Designing a minibinder against a Rathayibacter tetratricopeptide repeat protein

An arginine, the second of an adjacent pair on one helix of the target, lies against three side chains of the starting binder at once. The target is a tetratricopeptide repeat protein from an unclassified Rathayibacter, possibly a single domain of it, and the binder is a helical minibinder of 66 residues. All structures and binding outcomes here come from computer prediction, not from laboratory measurement.

Target sequence: MAEFSAPVENVDAASAAVLIRRGVALRELGVIEGALEAFDRVVRPTVTSARPVELRAEALLERASTLLSDGRTAPARRDLERVLSRNPDSAAAHELLAVTGR

Starting binder: MSIEEIKDLDELFEYVKKIYENGIHKSNDDLYERIEKLEKLHKDNPEKNKLVAKIFDLIIEIARQQ

Co-folded model of the target and the binder:
Amino acid sequence: MAEFSAPVENVDAASAAVLIRRGVALRELGVIEGALEAFDRVVRPTVTSARPVELRAEALLERASTLLSDGRTAPARRDLERVLSRNPDSAAAHELLAVTGR
Amino acid sequence: MSIEEIKDLDELFEYVKKIYENGIHKSNDDLYERIEKLEKLHKDNPEKNKLVAKIFDLIIEIARQQ
Repeated sequence: MAEFSAPVENVDAASAAVLIRRGVALRELGVIEGALEAFDRVVRPTVTSARPVELRAEALLERASTLLSDGRTAPARRDLERVLSRNPDSAAAHELLAVTGR
Repeated sequence: MSIEEIKDLDELFEYVKKIYENGIHKSNDDLYERIEKLEKLHKDNPEKNKLVAKIFDLIIEIARQQ
């Protein structure tokens, strides 16, 4: 398990991983807006953040899944299309897009 | 132990574990609010914030067992 280290950039990567887990946990608790906020913090650009591309993609997938569970298909589709723009072979993104039914 | 008696993240971790081991959860909103308060209180203590991740992992694991 990674630990927090205030003076190094791994803090931002570790924070992104924790934010994704927070969002998933909040979704399981039914706290949908809190989950979306957590994923948004990973997805949006920041002045000092050096988040790995993989974590941003994971957050987009999780945000899309959460949006779909809340019936918000259009924003979910936009998140999934962002995932596919960088990784066209993402099975998770294709599966979630199929759920949107267009 | 009631949720308002929880003073730090270590106690919150044990509280969450006890509730989910018994399969009883009275209010998800109360748990969420308490987590946020303790996160804010300990935001500058990396060791305490490691428990936040473990609490989230525990919640996820239990919810998926069903």

That arginine is Arg22. Around it the target presents a second positive charge at Arg21, a nonpolar stretch formed by Val24, Ala25, Leu26, Leu29 and Val31, and the opposite charges of Arg27 and Glu28. The binder meets this surface with its second and third helices. Every change is made in the binder and compared with the working design, meaning the best design up to that round.

Round 1. The binder's Glu39, on helix 2, forms a salt bridge with target Arg22. Consider Glu39Tyr, which is predicted to worsen binding. The variant has no reliable placement on the target, so the tyrosine's contacts are unknown. A likely reason is that, in this setting, the neutral ring does not make up for the lost charge pair. The starting binder remains the working design.

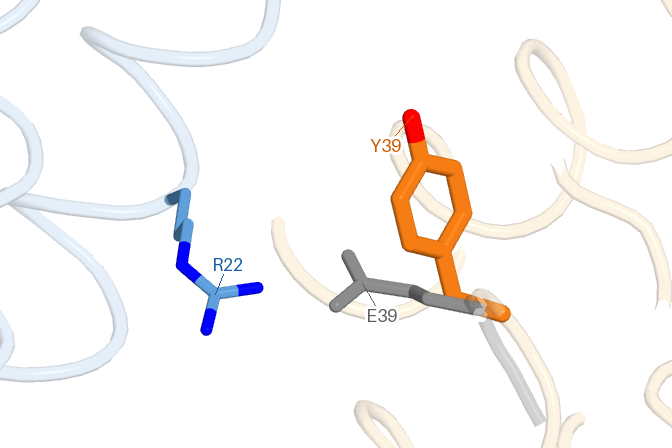
Glu39Tyr overlaid beside target Arg22, with the old side chain in gray, the new one in orange and target residues in blue. These views use one predicted model apiece and draw its polar contacts as dashes; the text goes by what most predictions agree on, which may be fewer bonds.

Round 2. Asp57Glu lengthens the helix 3 side chain that forms a salt bridge with target Arg21. Set against the working design, the variant is a far weaker binder in the prediction and is not kept. No dependable complex emerges. Since the charge is unchanged, the extra methylene probably puts the carboxylate in a poorer position to meet the arginine.

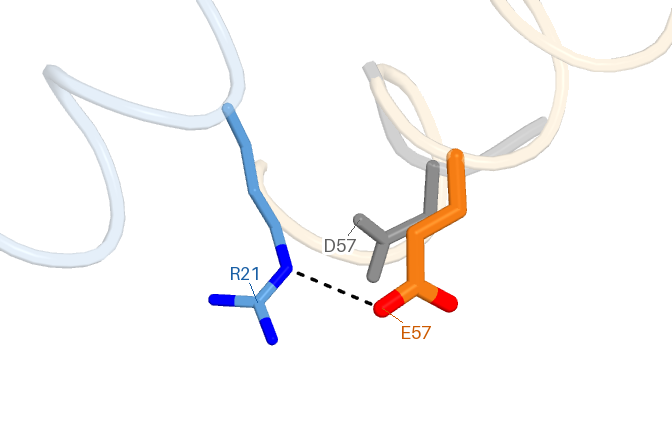
Asp57Glu beside target Arg21.

Round 3. Lys50Glu reverses the charge of a helix 3 residue that has no lasting contact with the target. The variant is expected to bind about as well as the working design, which stays in place. The glutamate makes no lasting contact either, which probably explains why even a charge reversal matters so little here.

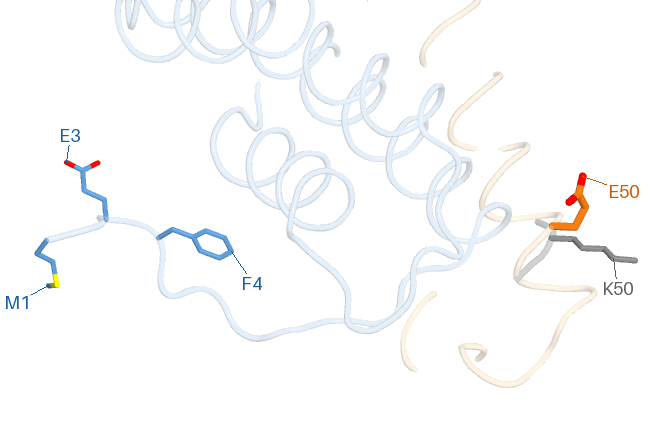
Lys50Glu with target Met1, Glu3 and Phe4.

Round 4. Phe56Leu replaces the helix 3 ring that rests against target Arg21, Arg22 and Ala25. Against the target, the variant is predicted to perform far worse than the working design, and it is dropped. Its position on the target is uncertain. Leucine is still hydrophobic, but it lacks the broad, flat face that suits the long side chains of arginines, and that may be what this spot needs.

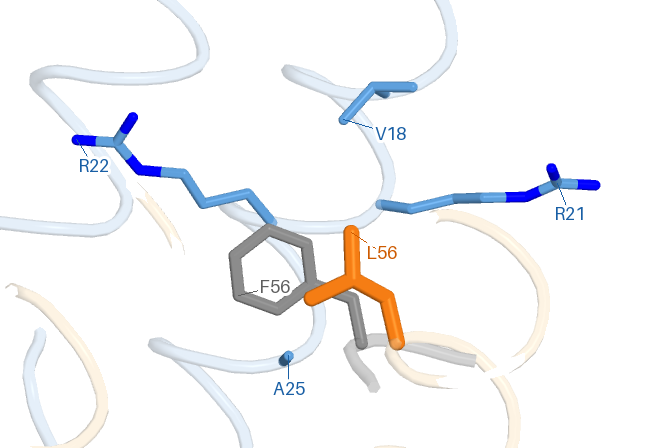
Phe56Leu among target Val18, Arg21, Arg22 and Ala25.

Round 5. Tyr20Phe+Ile60Val removes a hydroxyl on helix 1 and a methyl group on helix 3. The binder's Tyr20 has no regular contact with the target, while Ile60 lies against target Val24 and Ala25. In this binder, the pair reduces predicted binding and is set aside. The model cannot place the variant with confidence. Thinner packing at position 60 is a plausible cause, but the effects of the two changes cannot be separated.

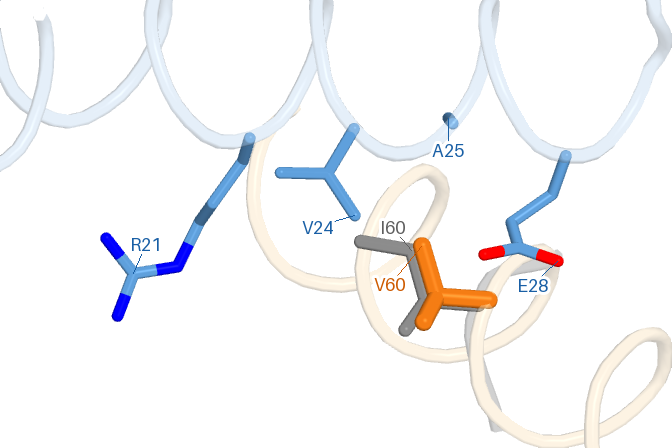
Ile60Val near target Arg21, Val24, Ala25 and Glu28.

Round 6. Asp57Tyr puts an aromatic ring in place of the aspartate paired with target Arg21. Our model suggests that this greatly hinders recognition of the target, so Asp57 stays. No trustworthy arrangement of the two proteins is found. Tyrosine cannot form the salt bridge, and together with round 2 this suggests that the position needs both a negative charge and a short reach.

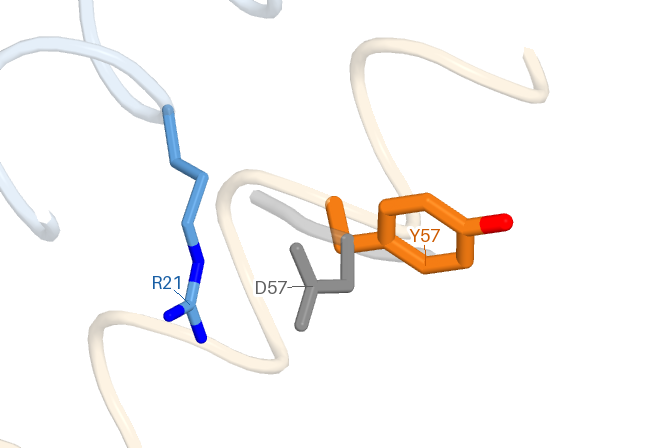
Asp57Tyr overlaid beside target Arg21.

Round 7. The binder's Phe56 still covers target Arg21, Arg22 and Ala25. Consider Phe56Val, which is expected to worsen binding sharply and is not adopted. The complex is again poorly defined. Valine is shorter than leucine and less comfortable in a helix, so it probably covers even less of the surface under the ring.

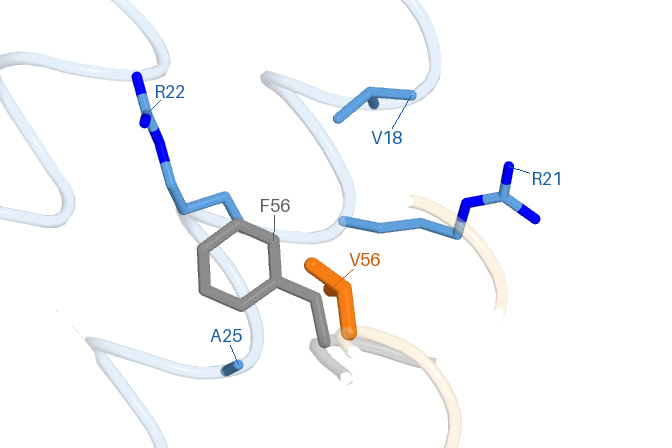
Phe56Val among target Val18, Arg21, Arg22 and Ala25.

Round 8. Ile59Leu moves the branch point of a helix 3 side chain that touches target Ala25 and Leu29. Set against the working design, the variant is computed to be a weaker binder, and Ile59 is retained. There is no reliable structure to explain the loss. The two residues match in size and are both hydrophobic, so the difference may come down to shape.

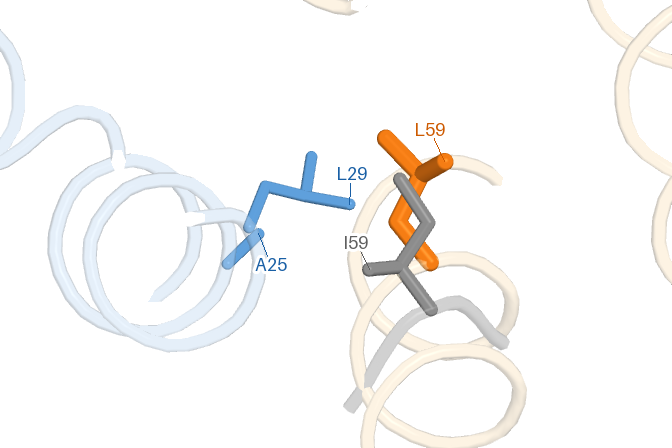
Ile59Leu beside target Ala25 and Leu29.

Round 9. Ile60Trp brings a large ring system to the position that contacts target Val24 and Ala25. The variant is predicted to bind the target less well and is discarded. Where it would sit is unclear. Tryptophan may be too bulky for two closely packed helices, and a preference for a medium-sized side chain would also fit round 5.

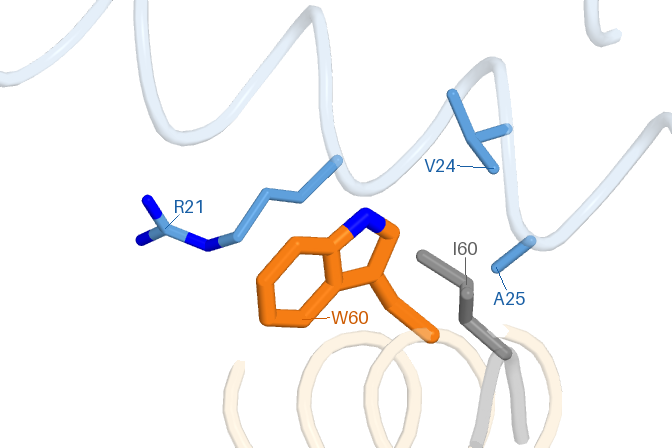
Ile60Trp near target Arg21, Val24 and Ala25.

Round 10. Ala63Asp adds a charge near the end of helix 3, where the alanine sits against target Glu28. The variant performs far worse than the working design in the model and is not carried forward. No convincing bound structure results. The likely problem is repulsion between two carboxylates in a space that held only a methyl group.

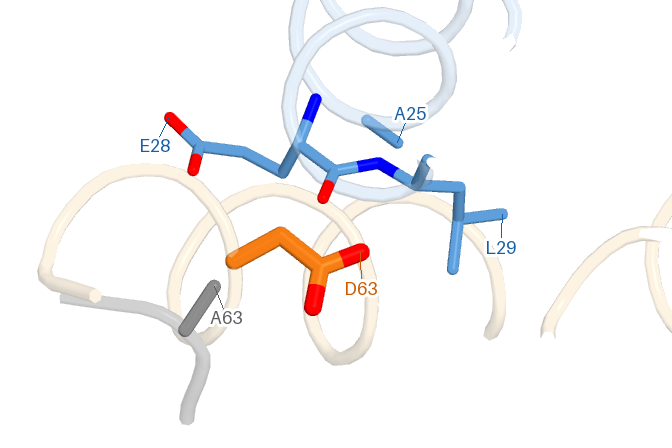
Ala63Asp overlaid near target Ala25, Glu28 and Leu29.

Round 11. Phe56Gly removes the whole side chain that contacts target Arg21, Arg22 and Ala25. In this binder, the change greatly reduces predicted binding, and the starting sequence remains the working design. The variant finds no well-defined position. Glycine probably leaves a gap and may loosen the helix, though the leucine and valine results suggest that losing the ring is damaging enough.

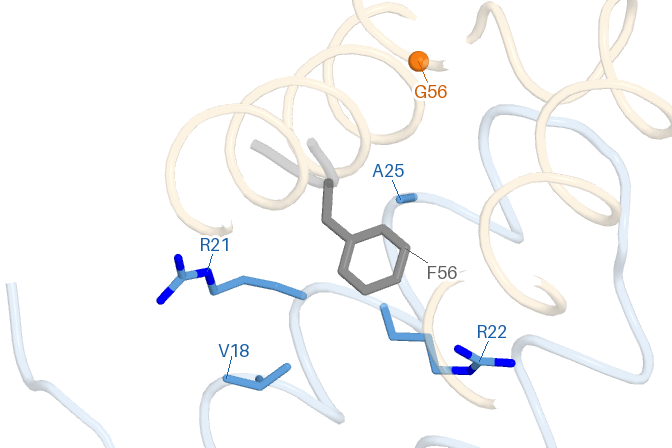
Phe56Gly overlaid among target Val18, Arg21, Arg22 and Ala25.

Round 12. Arg64Lys alters a helix 3 residue that forms a salt bridge with target Glu28 but also lies close to the like charge of target Arg27. Our model suggests that the change enhances recognition of the target, and the variant becomes the working design. The lysine holds no steady contact, and the binder shifts on the target. Its Tyr20 now reaches target Leu29, while Phe56 gains target Leu26 and leaves Arg21. Relief from repulsion by Arg27 may outweigh the lost salt bridge, or the gain may come from the new seating.

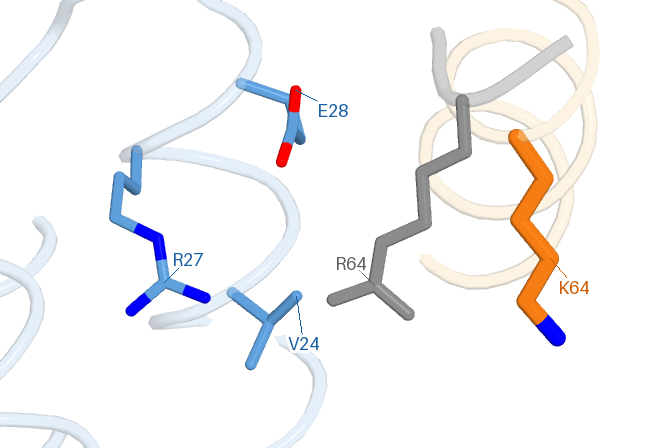
Arg64Lys near target Val24, Arg27 and Glu28.

Round 13. Asn28Lys+Glu39Tyr makes two changes on helix 2. The binder's Asn28 has a backbone-to-backbone hydrogen bond with target Leu29, and Glu39 has its salt bridge with target Arg22. The variant is predicted to bind better and becomes the working design. Lys28 only grazes Leu29, but Tyr39 lies against target Val18, Leu19 and Arg22 and forms a hydrogen bond with target Arg41. The binder shifts again, bringing its Ile35 onto target Ala25, Leu26 and Leu29. Contacts are lost between binder Tyr20 and target Leu29, binder Tyr32 and target Val31, and binder Phe56 and target Ala25.

The same tyrosine lowers predicted binding in round 1, so its value seems to depend on its setting. Lys28, Lys64 or both may allow a seating in which the ring can pack and its hydroxyl can find a partner. Neither of this round's changes can take the credit alone.

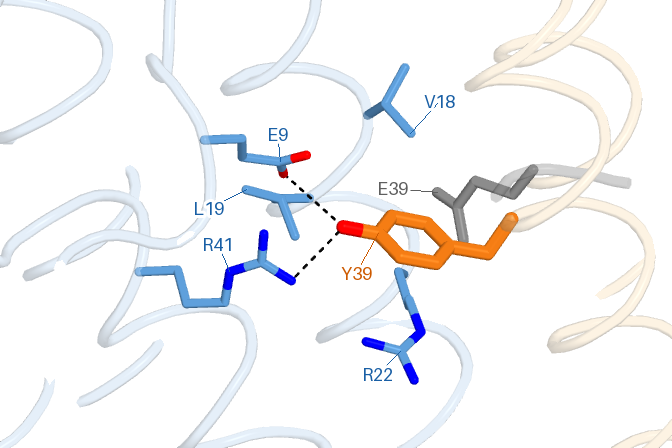
Glu39Tyr overlaid near target Glu9, Val18, Leu19, Arg22 and Arg41.

Round 14. Tyr39Arg+Ala53Gly replaces the tyrosine that contacts target Val18, Leu19, Arg22 and Arg41, along with a helix 3 alanine that touches target Arg21. Set against the working design, the variant is expected to be a far weaker binder, and both changes are dropped. The bound structure is unresolved. An arginine near two target arginines probably meets repulsion, while glycine removes a small contact and may weaken the helix. Either or both could be responsible.

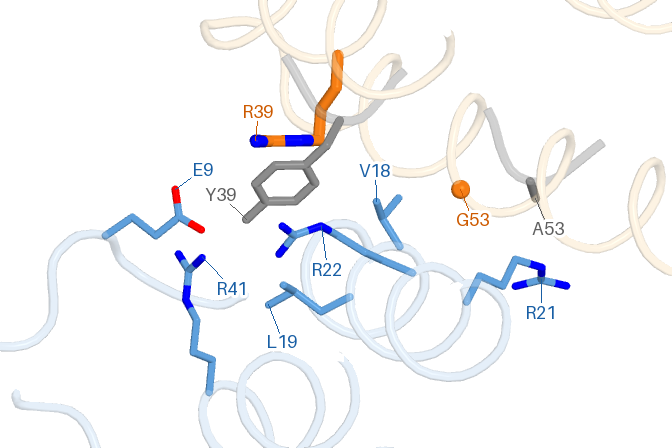
Tyr39Arg+Ala53Gly overlaid near target Val18, Arg21, Arg22 and Arg41.

Round 15. Ile35Val+Asn49Gln shortens one side chain and lengthens another. The binder's Ile35 rests on target Ala25, Leu26 and Leu29, and its Asn49 on target Ala14 and Val18. The variant is predicted to bind much worse and is not kept. Val35 has no consistent contact, Gln49 only brushes Val18, the binder's His42 and Val52 come away from Val18, and Tyr39 leaves target Leu19. New contacts form from binder Tyr32, Glu36 and Phe56 to target Val31, Leu26 and Ala25, respectively, but apparently do not compensate. Packing seems to loosen at both nonpolar patches, and the blame cannot be assigned to one change.

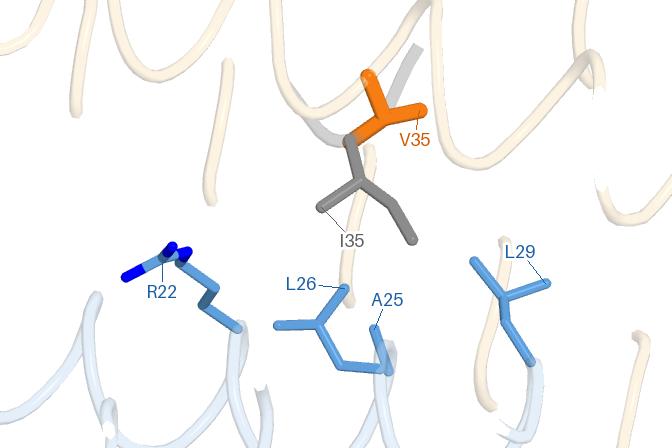
Ile35Val near target Arg22, Ala25, Leu26 and Leu29.

Round 16. Phe56Tyr adds a hydroxyl to the ring that now lies against target Val18, Arg21 and Arg22. The variant is computed to perform better than the working design and takes its place. Tyrosine touches the same three residues. Elsewhere, binder Tyr32 regains target Val31, while Tyr39 loses target Leu19 and Asn49 loses target Ala14. These contacts do not clearly explain the gain. Unlike leucine, valine and glycine, tyrosine preserves the ring, and its polar tip may suit the charged surroundings, although no hydrogen bond to it is seen.

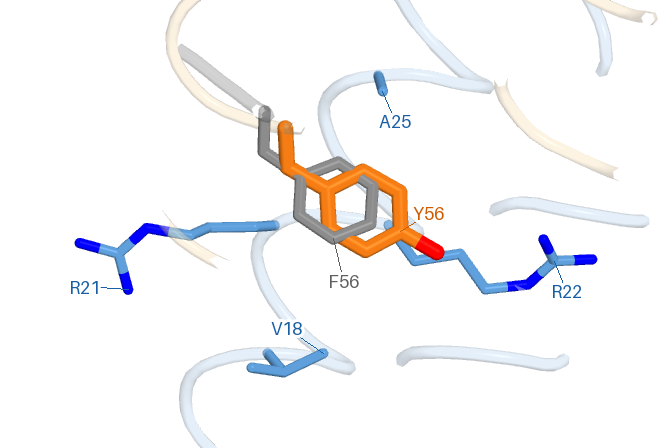
Phe56Tyr among target Val18, Arg21, Arg22 and Ala25.

Round 17. Lys28Tyr replaces a flexible helix 2 side chain that now rests on target Leu29. In this binder, the change sharply reduces predicted binding, so Lys28 stays. The tyrosine still touches Leu29, but the binder's Leu31 loses that residue, and Ile35 loses target Ala25 and Leu26. Helix 3 gains a hydrogen bond from Tyr56 to target Arg22, plus contacts from Ile59 to target Leu29 and Ala63 to target Glu28. The rigid ring may lever helix 2 off the nonpolar patch, at a cost these gains do not cover.

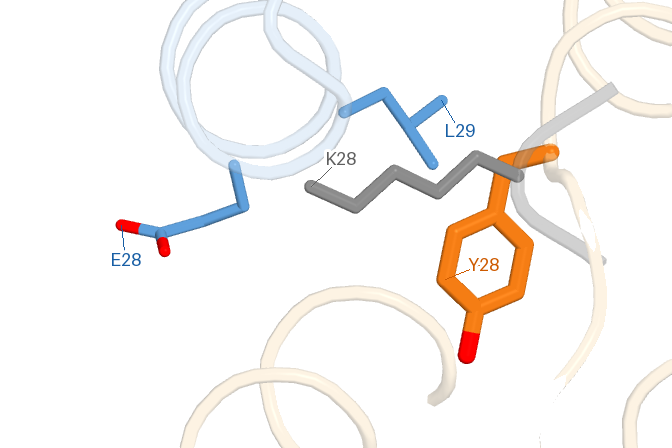
Lys28Tyr beside target Glu28 and Leu29.

The best design overall is the one from round 16, carrying Asn28Lys+Glu39Tyr+Phe56Tyr+Arg64Lys. It is predicted to bind far better than the starting binder, and its interface is modelled with confidence.

Final binder: MSIEEIKDLDELFEYVKKIYENGIHKSKDDLYERIEKLYKLHKDNPEKNKLVAKIYDLIIEIAKQQ

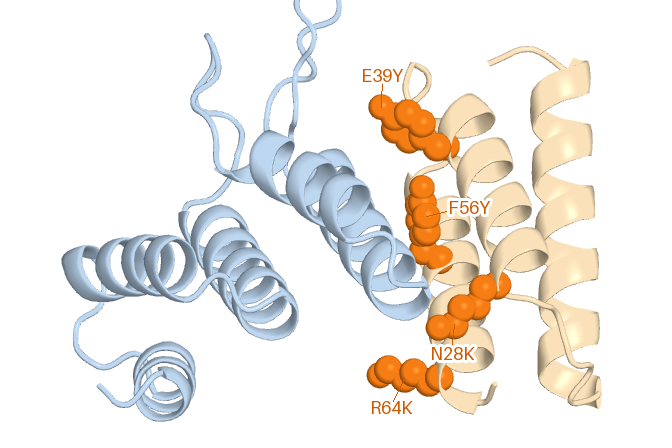
The final complex, with the target in pale blue, the binder in pale orange and the side chains that differ from the start as orange spheres.

The predictions favor a binder that meets the target's arginines with aromatic rings and well-placed acids. Position 56 needs a ring over target Val18, Arg21 and Arg22, preferably tyrosine. A short acid at 57 pairs with Arg21, with binder Ala53 packed alongside. In the final arrangement, binder Glu36 supplies the salt bridge to Arg22, while Tyr39 lies against that arginine and hydrogen-bonds to target Arg41. This tyrosine is favored only in the designs that also carry Lys28 and Lys64.

On either side, the models favor close nonpolar packing. The binder's Leu31, Tyr32 and Ile35 together cover target Ala25, Leu26, Leu29 and Val31, and Ile60 fits against target Arg21, Val24 and Ala25. Binder His42, Asn49 and Val52 gather around target Val18, with Asn49 also hydrogen-bonding to target Ser15. At the edge, flexible lysines are favored at position 28, beside target Leu29, and at 64, beside target Glu28.

The predictions argue against losing the ring at 56, lengthening or neutralizing the acid at 57, placing an acid at 63 and adding bulky rings at 28 or 60. Even leucine for isoleucine at 59 is disfavored in the starting arrangement. Arginine at 39, glycine at 53, glutamine at 49 and valine at 35 or 60 also call for caution, though each appears only alongside a second change.